# Mutating an antibody Fv against a Spirosoma fluviale response regulator

The target is a response regulator receiver domain-containing protein from Spirosoma fluviale.

Target sequence: MHKYLILHKIYDLVLLSKYIMRNHILFVDDDPFIGFLIQHGLKKKFELTSCTNGLQAIDWFEKGHQPDLIITDLNMPLVTGQALIERIRSSSRGQQIPILVVSANTDNIVRNYCQELGANDFIGKPFSLKELILRINRQLQSTPIA

Starting Fv, numbered sequentially along each chain: VH: QVQLQESGAEVMKPGASVKISCKATGYRFAYYPMEWVKQRPGHGLEWIGEIIIALEDIYYNEKFKGKATFTADTSSNTAYMQLSSLTSEDSAVYYCARRGPIGYYWGQGTTLTVSS VL: DIELTQSPATLSVTPGDSVSLSCRASQSVLKGLHWYQQKSHESPRLLIKYADILESGIPSRFSGSGSGTDFTLSINSVETEDFGMYFCQQVLFPPKTFGGGTKLEIK

Modelled complex:
């Protein structure tokens, strides 16, 4: 009986570890203040890959990586956020990945542009970490064990 | 159903300016970038630049800065390119093109002839 | 500016032949390369986007490959409607330059 109880606890721990696997977020923004905020605010809840421009993000994606969600700014040097979104959505791997756009411009025309581009949600700068996490979780929903 | 209709052929003198129009139908004009491309006989295609209408962002090829000026009128769904200080080197076919996630649509081209 | 060099300049073939057209970039553009067809007196038509993704409505005899600096457009069993000009364009780094073109003509 002691052996069976120990095996049951081990099974429960293995199952629990699968449930606490963190979703992987690709975060793309050239603002070092936003990058610092994201690293310190999100790394406890999520696995993060951070890029400072669209070129790094496209290169990372083209190497075959598959994030659970992408957060991107639009206005970035080298390769813009729109170019990143277009590349992601051109591939079959990227069709279903939620994309959250962050932007200082909150006009409805910009929001609608992002939706037509292929973004799933839009958040205005400045934003709180609480608001960002709520939008991330809305896009991810419950995360089943893969 | 997406259609880009450019203005008609132009014959111009050196030193003049011309404004080429590109009227868009069949899609939400403000939500898609418009690109402009030059094609000279025997010289292939040159990217002039693009306007991202929703963001009010304009990107010019450095080669065409000061030569080309992009505008857009969302009330008439028409993009414009003005070419200034015309020379014989500006004689070409000019295309507008709309980039998007589905479809890449081109105007029929506007022939510009600059003759001294 | 990124220079795109297309070769050969002219390719003479018989319908039914299979052909490959080359585009070389002066620096890496990752997979940011498009291929276009232009027939006489027509606007360009997008064939392949991002090196290897076939555009909707384009026949499956067209395919693309490559990444970085070396790219290939392949046409399996050329048909009579395929004759014309073919251009590559890099779309990663503005200015979004085009190659000089390859003319595909009947032998």
């Amino acid at each position: 009986m002691h052996k069976y109880l120990i095996l049951h606890k081990i099974y429960d721990l293995v199952l629990l570890s699968k449930y606490i696997m963190r979703n992987h977020i690709l975060f793309v923004d050239d603002d070092p203040f936003i990058g610092f905020l994201i690293q310190h605010g999100l790394k406890k809840k999520f696995e993060l890959t951070s890029c400072t421009n669209g070129l790094q993000a496209i290169d990372w994606f083209e190497k075959g990586h598959q994030p659970d969600l992408i957060i991107t700014d639009l206005n970035m040097p080298l390769v813009t956020g729109q170019a990143l979104i277009e590349r992601i959505r051109s591939s079959s791997r990227g069709q279903q990945i939620p994309i959250l756009v962050v932007s200082a411009n909150t006009d409805n025309i910009v929001r609608n542009y992002c939706q037509e581009l292929g973004a799933n949600d839009f958040i205005g700068k400045p934003f709180s970490l609480k608001e960002l996490i709520l939008r991330i979780n809305r896009q991810l929903q419950s995360t089943p064990i893969a | 159903q997406v259609q880009l209709q450019e203005s008609g052929a132009e014959v111009m003198k050196p030193g003049a300016s011309v404004k080429i129009s590109c009227k868009a139908t069949g899609y939400r004009f403000a939500y898609y970038p418009m690109e402009w491309v030059k094609q000279r006989p025997g010289h292939g295609l040159e990217w002039i630049g693009e306007i991202i209408i929703a963001l009010e962002d304009i990107y010019y090829n450095e080669k065409f800065k000061g030569k080309a000026t992009f505008t857009a009128d969302t009330s008439s769904n028409t993009a414009y390119m003005q070419l200034s200080s015309l020379t014989s080197e500006d004689s070409a076919v000019y295309y507008c093109a709309r980039r998007g996630p589905i479809g890449y649509y081109w105007g029929q081209g506007t022939t510009l002839t600059v003759s001294s | 500016d990124i220079e795109l060099t297309q070769s050969p300049a002219t390719l003479s073939v018989t319908p039914g032949d299979s052909v490959s057209l080359s585009c070389r970039a002066s620096q890496s553009v990752l997979k940011g390369l498009h291929w276009y067809q232009q027939k006489s007196h027509e606007s360009p038509r997008l064939l392949i986007k991002y090196a290897d993704i076939l555009e909707s409505g384009i026949p499956s005899r067209f395919s693309g490959s490559g990444s970085g600096t070396d790219f290939t457009l392949s046409i399996n069993s050329v048909e009579t409607e395929d004759f014309g000009m073919y251009f590559c364009q890099q779309v990663l780094f503005p200015p979004k330059t085009f190659g000089g073109g390859t003319k595909l003509e009947i032998k």

All structures and binding effects here are computed, so however believable they look, none is a measurement.

## Step 1: heavy-chain Tyr32Phe / light-chain Tyr50Val

Heavy-chain Tyr32, in CDR-H1, hydrogen-bonds to the target's Glu116, while light-chain Tyr50, in CDR-L2, rests against its Arg87 and Ser90. Replacing both is predicted to be severely damaging, and the starting design remains the current lead.

No reliable complex emerges. Phe lacks the hydroxyl for that hydrogen bond and Val is far smaller than Tyr, so either loss could be responsible.

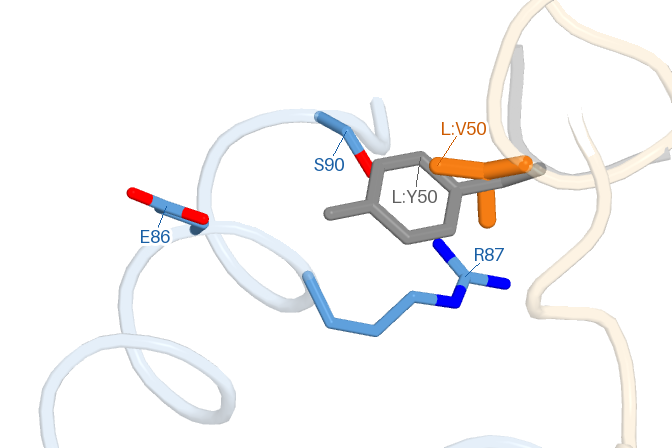
Light-chain Tyr50Val overlaid on the earlier design's pose, with the old side chain gray, the new one orange, and target Glu86, Arg87 and Ser90 blue. The close-ups each come from a single predicted structure, whose polar contacts are dashed; a bond that most other predictions lack is treated as absent in the text.

## Step 2: heavy-chain Ala30Ile / light-chain Ile53Glu

Heavy-chain Ala30, in CDR-H1, only grazes target Ile109, and light-chain Ile53, in CDR-L2, lies against target Ser90. This variant is predicted to bind more tightly and becomes the current lead.

Ile30 now makes proper contact with Ile109, Glu53 meets target Ser91, and heavy-chain Pro101 picks up target Leu117. A larger hydrophobic side chain reaching an isoleucine is an appealing explanation, but the two mutations share the credit.

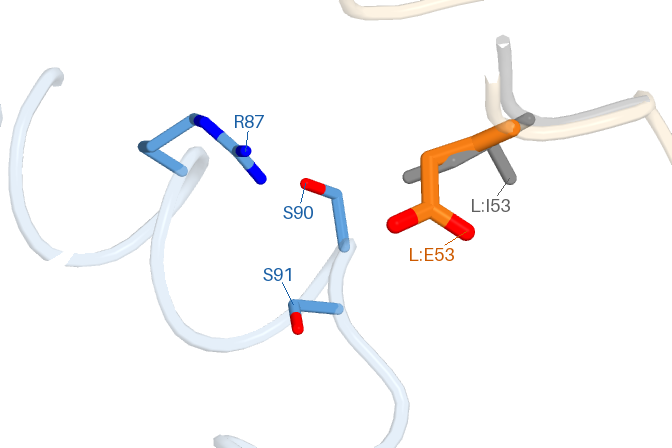
Light-chain Ile53Glu beside target Arg87, Ser90 and Ser91.

## Step 3: heavy-chain Arg99Gln / light-chain Lys49Asn

Heavy-chain Arg99, in CDR-H3, forms a salt bridge with target Glu86. Light-chain Lys49 is a framework residue touching target Ser90. The pair is expected to reduce affinity sharply and is dropped.

The variant has no dependable pose. Both mutations remove a positive charge, and the lost pairing with Glu86 is the more obvious suspect.

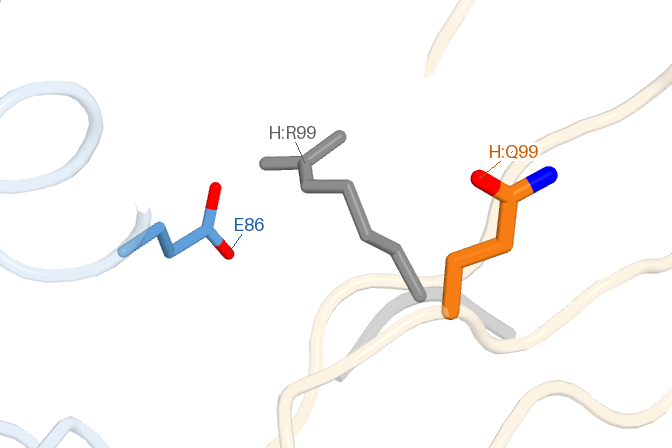
Heavy-chain Arg99Gln with target Glu86.

## Step 4: heavy-chain Arg99Ser / light-chain Tyr50His

Here the arginine paired with target Glu86 changes along with the tyrosine covering target Arg87 and Ser90. Together the mutations are expected to hurt badly, so neither is kept.

Again the binding mode is unresolved. Ser is short and neutral, and His offers a smaller, more polar ring, so two neighboring contacts may be weakened at once.

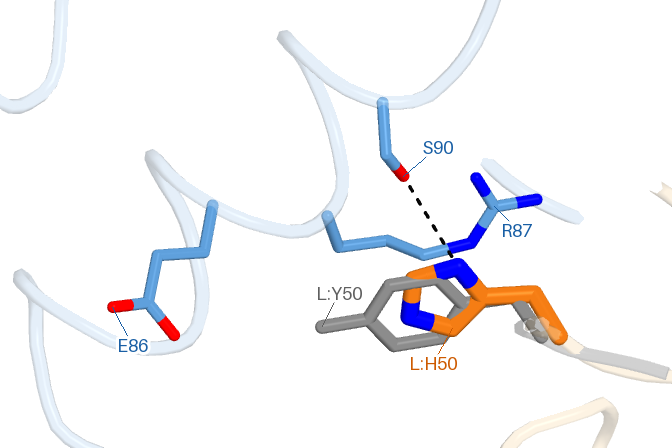
Light-chain Tyr50His near target Glu86, Arg87 and Ser90.

## Step 5: light-chain Tyr50Trp / Phe93Val

Tyr50 sits against target Arg87 and Ser90, and Phe93, in CDR-L3, against target Leu55. The combination is predicted to be tolerated, with no clear change, and the current lead stands.

Trp50 keeps the Arg87 contact and hydrogen-bonds to Ser90, whereas Val93 just brushes target Leu78 and Val79. Light-chain Glu53 gains a salt bridge to Arg87 and light-chain Leu92 reaches target Ile58, but heavy-chain Pro101 loses target Leu117. A large aromatic ring seems to suit position 50, although gains and losses could be cancelling.

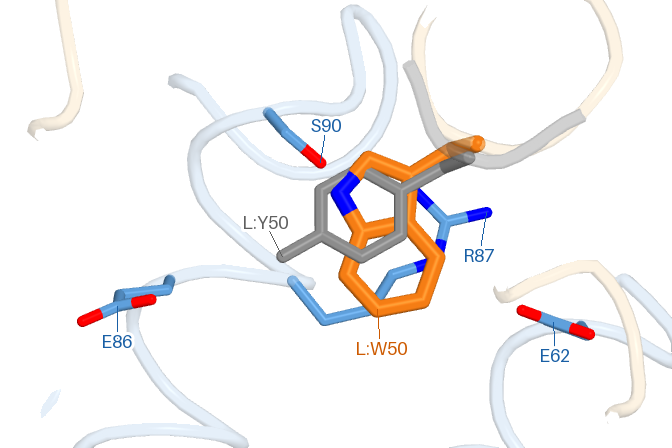
Light-chain Tyr50Trp among target Glu62, Glu86, Arg87 and Ser90.

## Step 6: light-chain Tyr50Trp / Leu92Asp

The same swap at the target's Arg87 and Ser90 now comes with a mutation of CDR-L3 Leu92, which touches target Leu55 in the current lead. Far weaker binding is predicted, and the variant is set aside.

It cannot be placed on the target with confidence. Since step 5 accommodates Trp50, suspicion falls on Asp92: burying a carboxylate against a leucine is usually costly.

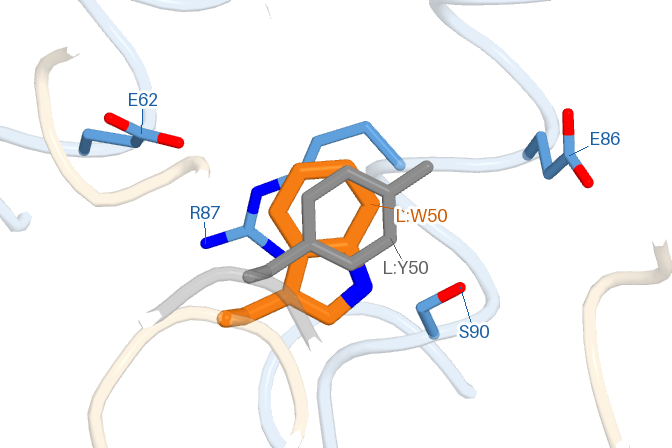
Light-chain Tyr50Trp with target Glu62, Glu86, Arg87 and Ser90 around it.

## Step 7: heavy-chain Tyr59Ser / Arg99Thr

Tyr59, in CDR-H2, has no consistent target contact, while Arg99 holds the salt bridge to target Glu86. This variant is predicted to bind much more weakly and goes no further.

Neither new residue engages the target steadily. Heavy-chain Pro101 meets Glu86, but heavy-chain Ile30 loses target Ile109 and light-chain Leu92 loses target Leu55. Because Tyr59 contributes no steady contact, this points more firmly to Arg99, whose salt bridge may help seat both chains.

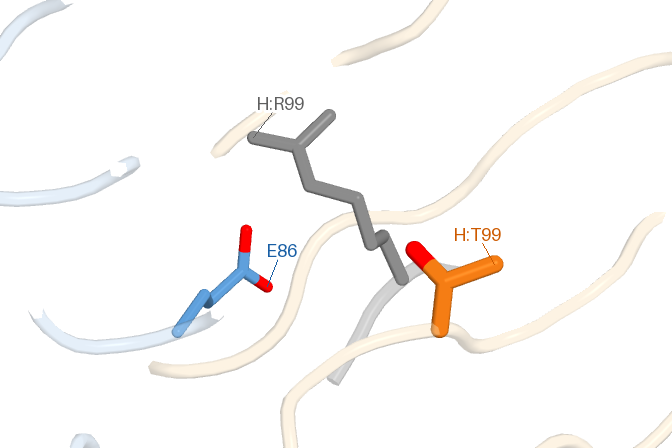
Heavy-chain Arg99Thr and target Glu86.

## Step 8: heavy-chain Arg28Tyr / light-chain Glu53Leu

Heavy-chain Arg28, in CDR-H1, makes only glancing contact with target Glu116, and light-chain Glu53 touches target Ser91. The mutations are expected to reduce affinity greatly, leaving the current lead in place.

No trustworthy pose results, and such modest contacts hardly explain the drop. Losing a positive charge near Glu116 may matter. Hydrophobicity at position 53 is an unlikely cause by itself, as the starting design has Ile there.

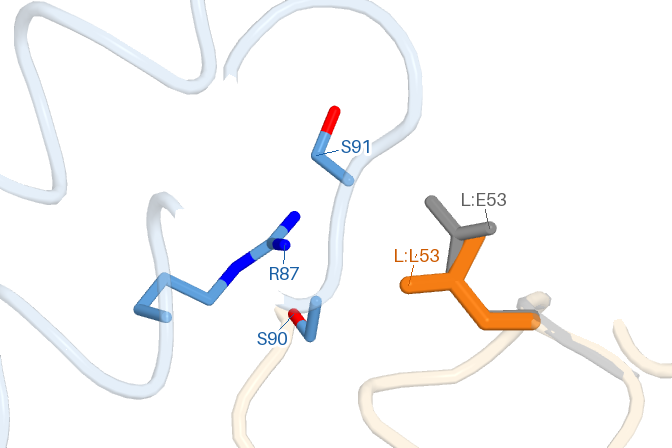
Light-chain Glu53Leu superimposed on the earlier design's pose, with target Arg87, Ser90 and Ser91.

## Step 9: heavy-chain Ala54Val / Arg99Pro

Ala54, in CDR-H2, nestles against target Tyr113, and Arg99 pairs with target Glu86. The double mutation is predicted to be highly damaging and is discarded.

The complex is too uncertain to read contacts from. Proline removes the charge and restricts the CDR-H3 backbone. Val54 might crowd Tyr113, but losing Arg99 could account for everything.

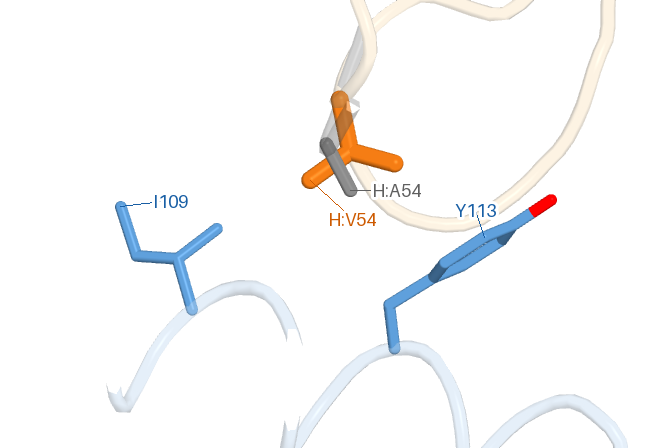
Heavy-chain Ala54Val next to target Ile109 and Tyr113.

## Step 10: heavy-chain Leu55Ser / light-chain Tyr50Trp

Heavy-chain Leu55, in CDR-H2, lies across target Val110 and Tyr113, and light-chain Tyr50 covers target Arg87 and Ser90. These changes are expected to hurt, so the current lead is unchanged.

Trp50 behaves as in step 5, but Ser55 has no stable partner. Light-chain Leu30 also loses target Ile58. New contacts, from heavy-chain Pro101 to target Glu86 and a hydrogen bond from light-chain Glu53 to target Ser91, apparently fail to compensate. Uncovering the hydrophobic Val110/Tyr113 patch is the likely cost.

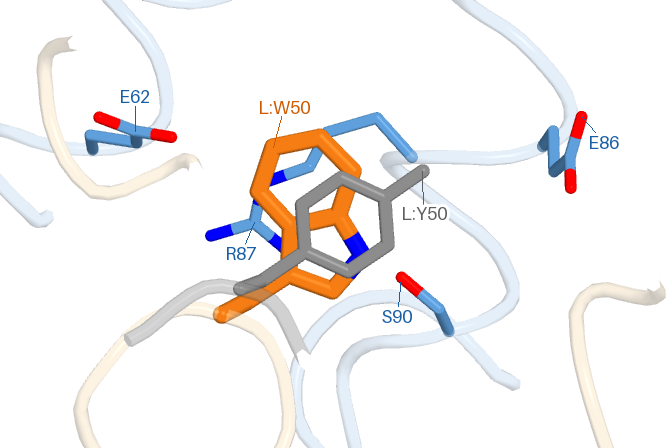
Light-chain Tyr50Trp shown with target Glu62, Glu86, Arg87 and Ser90.

## Step 11: light-chain Glu53Ile / Phe93Leu

Glu53, which touches target Ser91, reverts to its starting identity, and Phe93, against target Leu55, becomes aliphatic. The pair is expected to enhance affinity and is carried forward as the current lead.

Ile53 returns to target Ser90, Leu93 settles against target Leu78, and heavy-chain Pro101 lets go of target Leu117. Leu may fit this hydrophobic loop better than bulky Phe or short Val, though the reversion could also contribute. Evidently neither Glu53 nor the Pro101 contact from step 2 is essential.

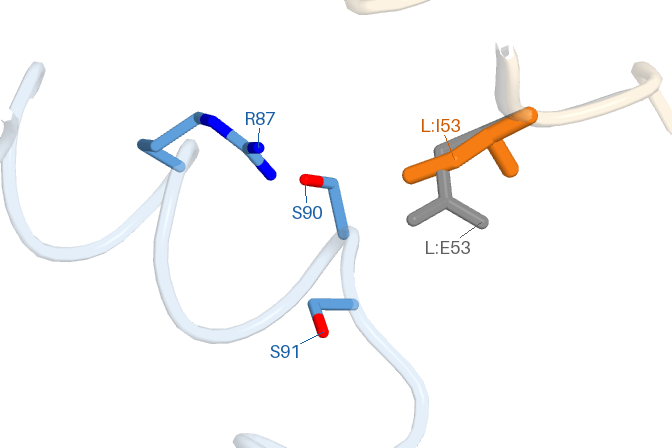
Light-chain Glu53Ile alongside target Arg87, Ser90 and Ser91.

## Step 12: heavy-chain Leu55Phe / light-chain Tyr50Glu

The mutations replace the leucine on target Val110 and Tyr113 and the tyrosine on target Arg87 and Ser90. A steep loss of affinity is predicted, and both are left behind.

No convincing pose is found. Glu50 might seem a natural partner for Arg87, but it gives up the ring and brings negative charge near target Glu86. Phe55 may also be too bulky, and the two effects cannot be separated.

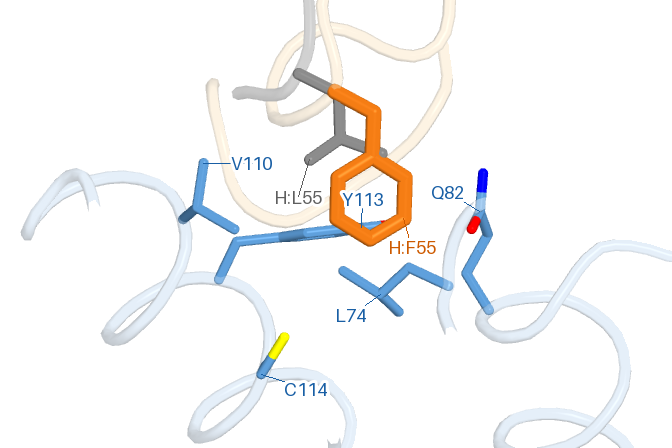
Heavy-chain Leu55Phe placed on the earlier design's pose, with target Leu74, Gln82, Val110, Tyr113 and Cys114.

## Step 13: heavy-chain Ile30Met / Leu55Gln

Ile30 contacts target Ile109, and heavy-chain Leu55 contacts target Val110 and Tyr113. The variant is predicted to bind more weakly and is not adopted.

Met30 still reaches Ile109. Gln55 keeps Tyr113 and adds a hydrogen bond to target Gln82, but gives up Val110. That polar bond is probably a poor trade for hydrophobic contact, although the more flexible Met could share the blame.

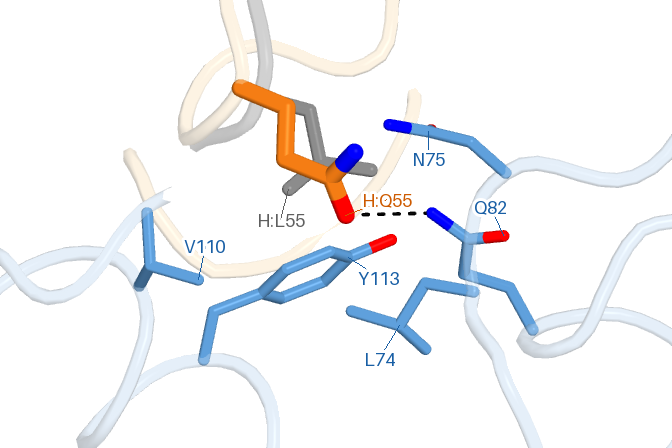
Heavy-chain Leu55Gln amid target Leu74, Asn75, Gln82, Val110 and Tyr113.

## Step 14: heavy-chain Tyr31Arg / light-chain Leu30Phe

Heavy-chain Tyr31, in CDR-H1, hydrogen-bonds to target Asn112 and lies along Asn112, Tyr113 and Glu116. Light-chain Leu30, in CDR-L1, meets target Leu55, Ile58 and Asp59. Changing both is expected to hurt a great deal, and the current lead stays.

Arg31 forms a salt bridge with Glu116, which heavy-chain Tyr32 now also leans on. However, the Asn112 hydrogen bond and Tyr113 contact disappear, as does the salt bridge that heavy-chain Arg28 makes to Glu116 in the current lead. Phe30 extends to target Glu62, while light-chain Lys31 loses its backbone hydrogen bond there. Both newcomers seem to displace existing interactions.

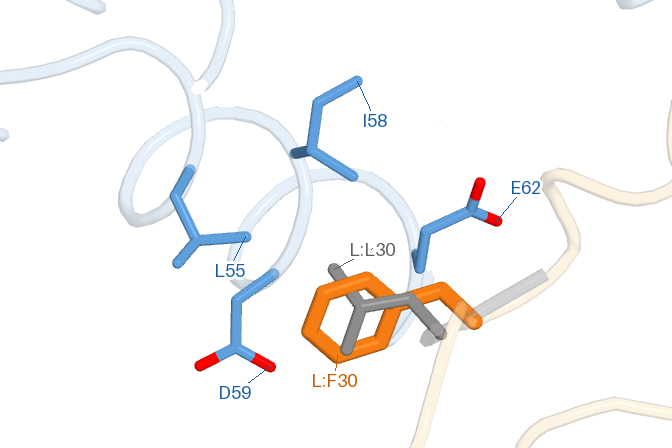
Light-chain Leu30Phe against target Leu55, Ile58, Asp59 and Glu62.

## Step 15: heavy-chain Arg28Lys / Tyr32His

Both residues engage target Glu116, Arg28 through a salt bridge and Tyr32 through a hydrogen bond. The substitutions are predicted to be tolerated, leaving affinity about level, and are not taken up.

Lys28 preserves the salt bridge, while His32 scarcely reaches Glu116. This suggests that either basic residue serves at position 28, and that Tyr32's hydrogen bond is dispensable here. In hindsight, Val50 looks the likelier problem in step 1.

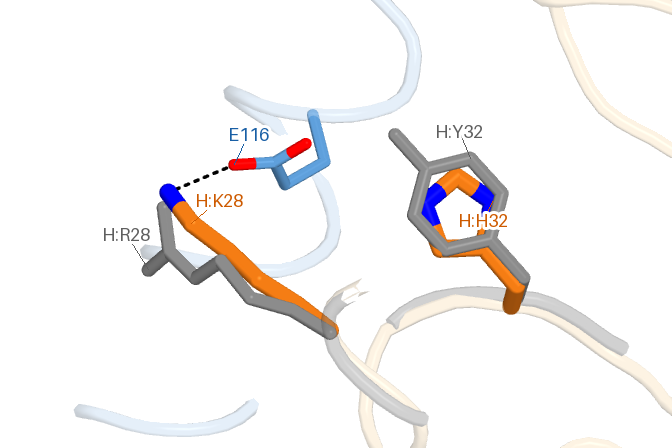
Heavy-chain Arg28Lys and Tyr32His with target Glu116.

## Step 16: light-chain Leu30Pro / Ile53Thr

Leu30 spans target Leu55, Ile58 and Asp59, and Ile53 rests on target Ser90. Reduced affinity is expected from this pair, so it is passed over.

Pro30 retains Leu55 and Ile58 but misses Asp59, Thr53 only skims Ser90, and light-chain Leu92 loses target Leu55. Two smaller side chains probably leave the light chain fitting more loosely.

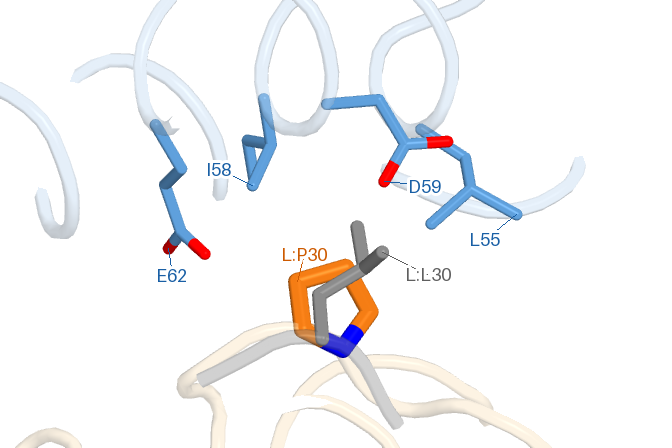
Light-chain Leu30Pro facing target Leu55, Ile58, Asp59 and Glu62.

## Step 17: light-chain Lys31Leu / Leu92Asn

Lys31, in CDR-L1, lies against target Glu62 and hydrogen-bonds to it through the backbone, while Leu92 touches target Leu55. The variant is predicted to bind far more weakly and does not replace the current lead.

Both positions keep those contacts, and only light-chain Leu30's contact with target Ile58 is lost, which hardly explains so large a drop. Chemistry may: a positive charge vanishes beside Glu62, and a polar amide now faces a leucine.

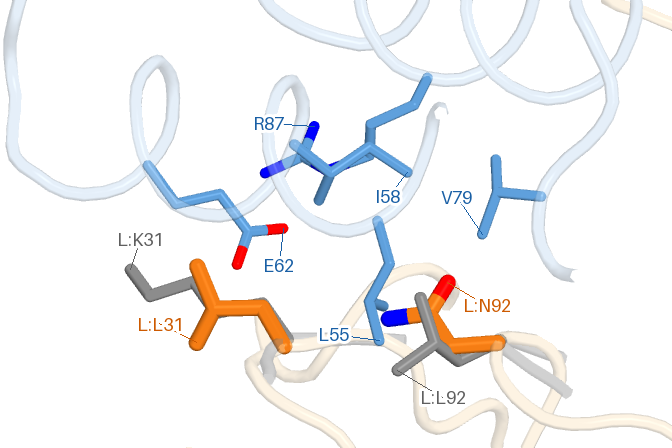
Light-chain Leu92Asn and Lys31Leu with target Leu55, Ile58, Glu62, Val79 and Arg87.

## The resulting design

The best design is the one from step 11: VH: QVQLQESGAEVMKPGASVKISCKATGYRFIYYPMEWVKQRPGHGLEWIGEIIIALEDIYYNEKFKGKATFTADTSSNTAYMQLSSLTSEDSAVYYCARRGPIGYYWGQGTTLTVSS VL: DIELTQSPATLSVTPGDSVSLSCRASQSVLKGLHWYQQKSHESPRLLIKYADILESGIPSRFSGSGSGTDFTLSINSVETEDFGMYFCQQVLLPPKTFGGGTKLEIK

It differs from the start only by heavy-chain Ala30Ile and light-chain Phe93Leu. It is predicted to bind much more tightly, with a confidently modelled interface.

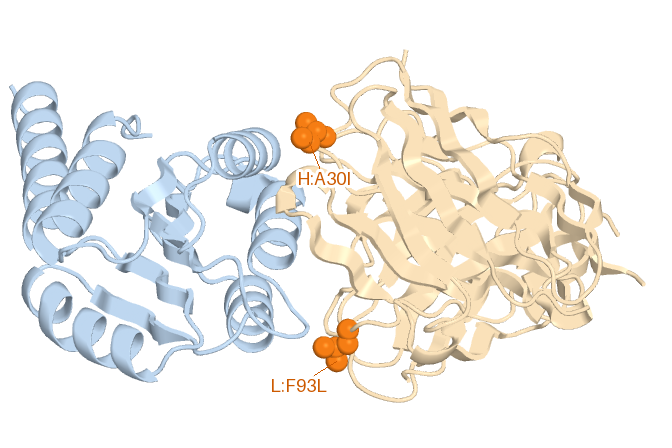
The final complex, with the target pale blue, the binder pale orange, and side chains that differ from the start as orange spheres.

## What this target wants

Mutations come in pairs throughout, so these preferences are inferences.

The predictions favor positive charge at the target's glutamates. The clearest case is heavy-chain Arg99 at Glu86, since every variant lacking it fares far worse. They also favor Arg or Lys at heavy-chain 28 for Glu116 and, less certainly, Lys at light-chain 31 beside Glu62.

For the target's hydrophobic patches, they favor medium-sized aliphatic side chains: heavy-chain Ile30 on Ile109, heavy-chain Leu55 on Val110 and Tyr113, light-chain Leu30 and Leu92 around target Leu55, and light-chain Leu93 on Leu78. Heavy-chain Ile52 and Ala54 complete the cover of Tyr113, and light-chain Ile53 sits on Ser90.

Large aromatic rings are preferred at two places: Tyr at heavy-chain 31 along target Asn112 and Tyr113, and Tyr or Trp at light-chain 50 over target Arg87 and Ser90. Heavy-chain 32 appears more forgiving.

The predictions argue against polar residues at heavy-chain 55 or light-chain 92, a smaller side chain at light-chain 50, and any new hydrogen bond or salt bridge that costs an existing close fit.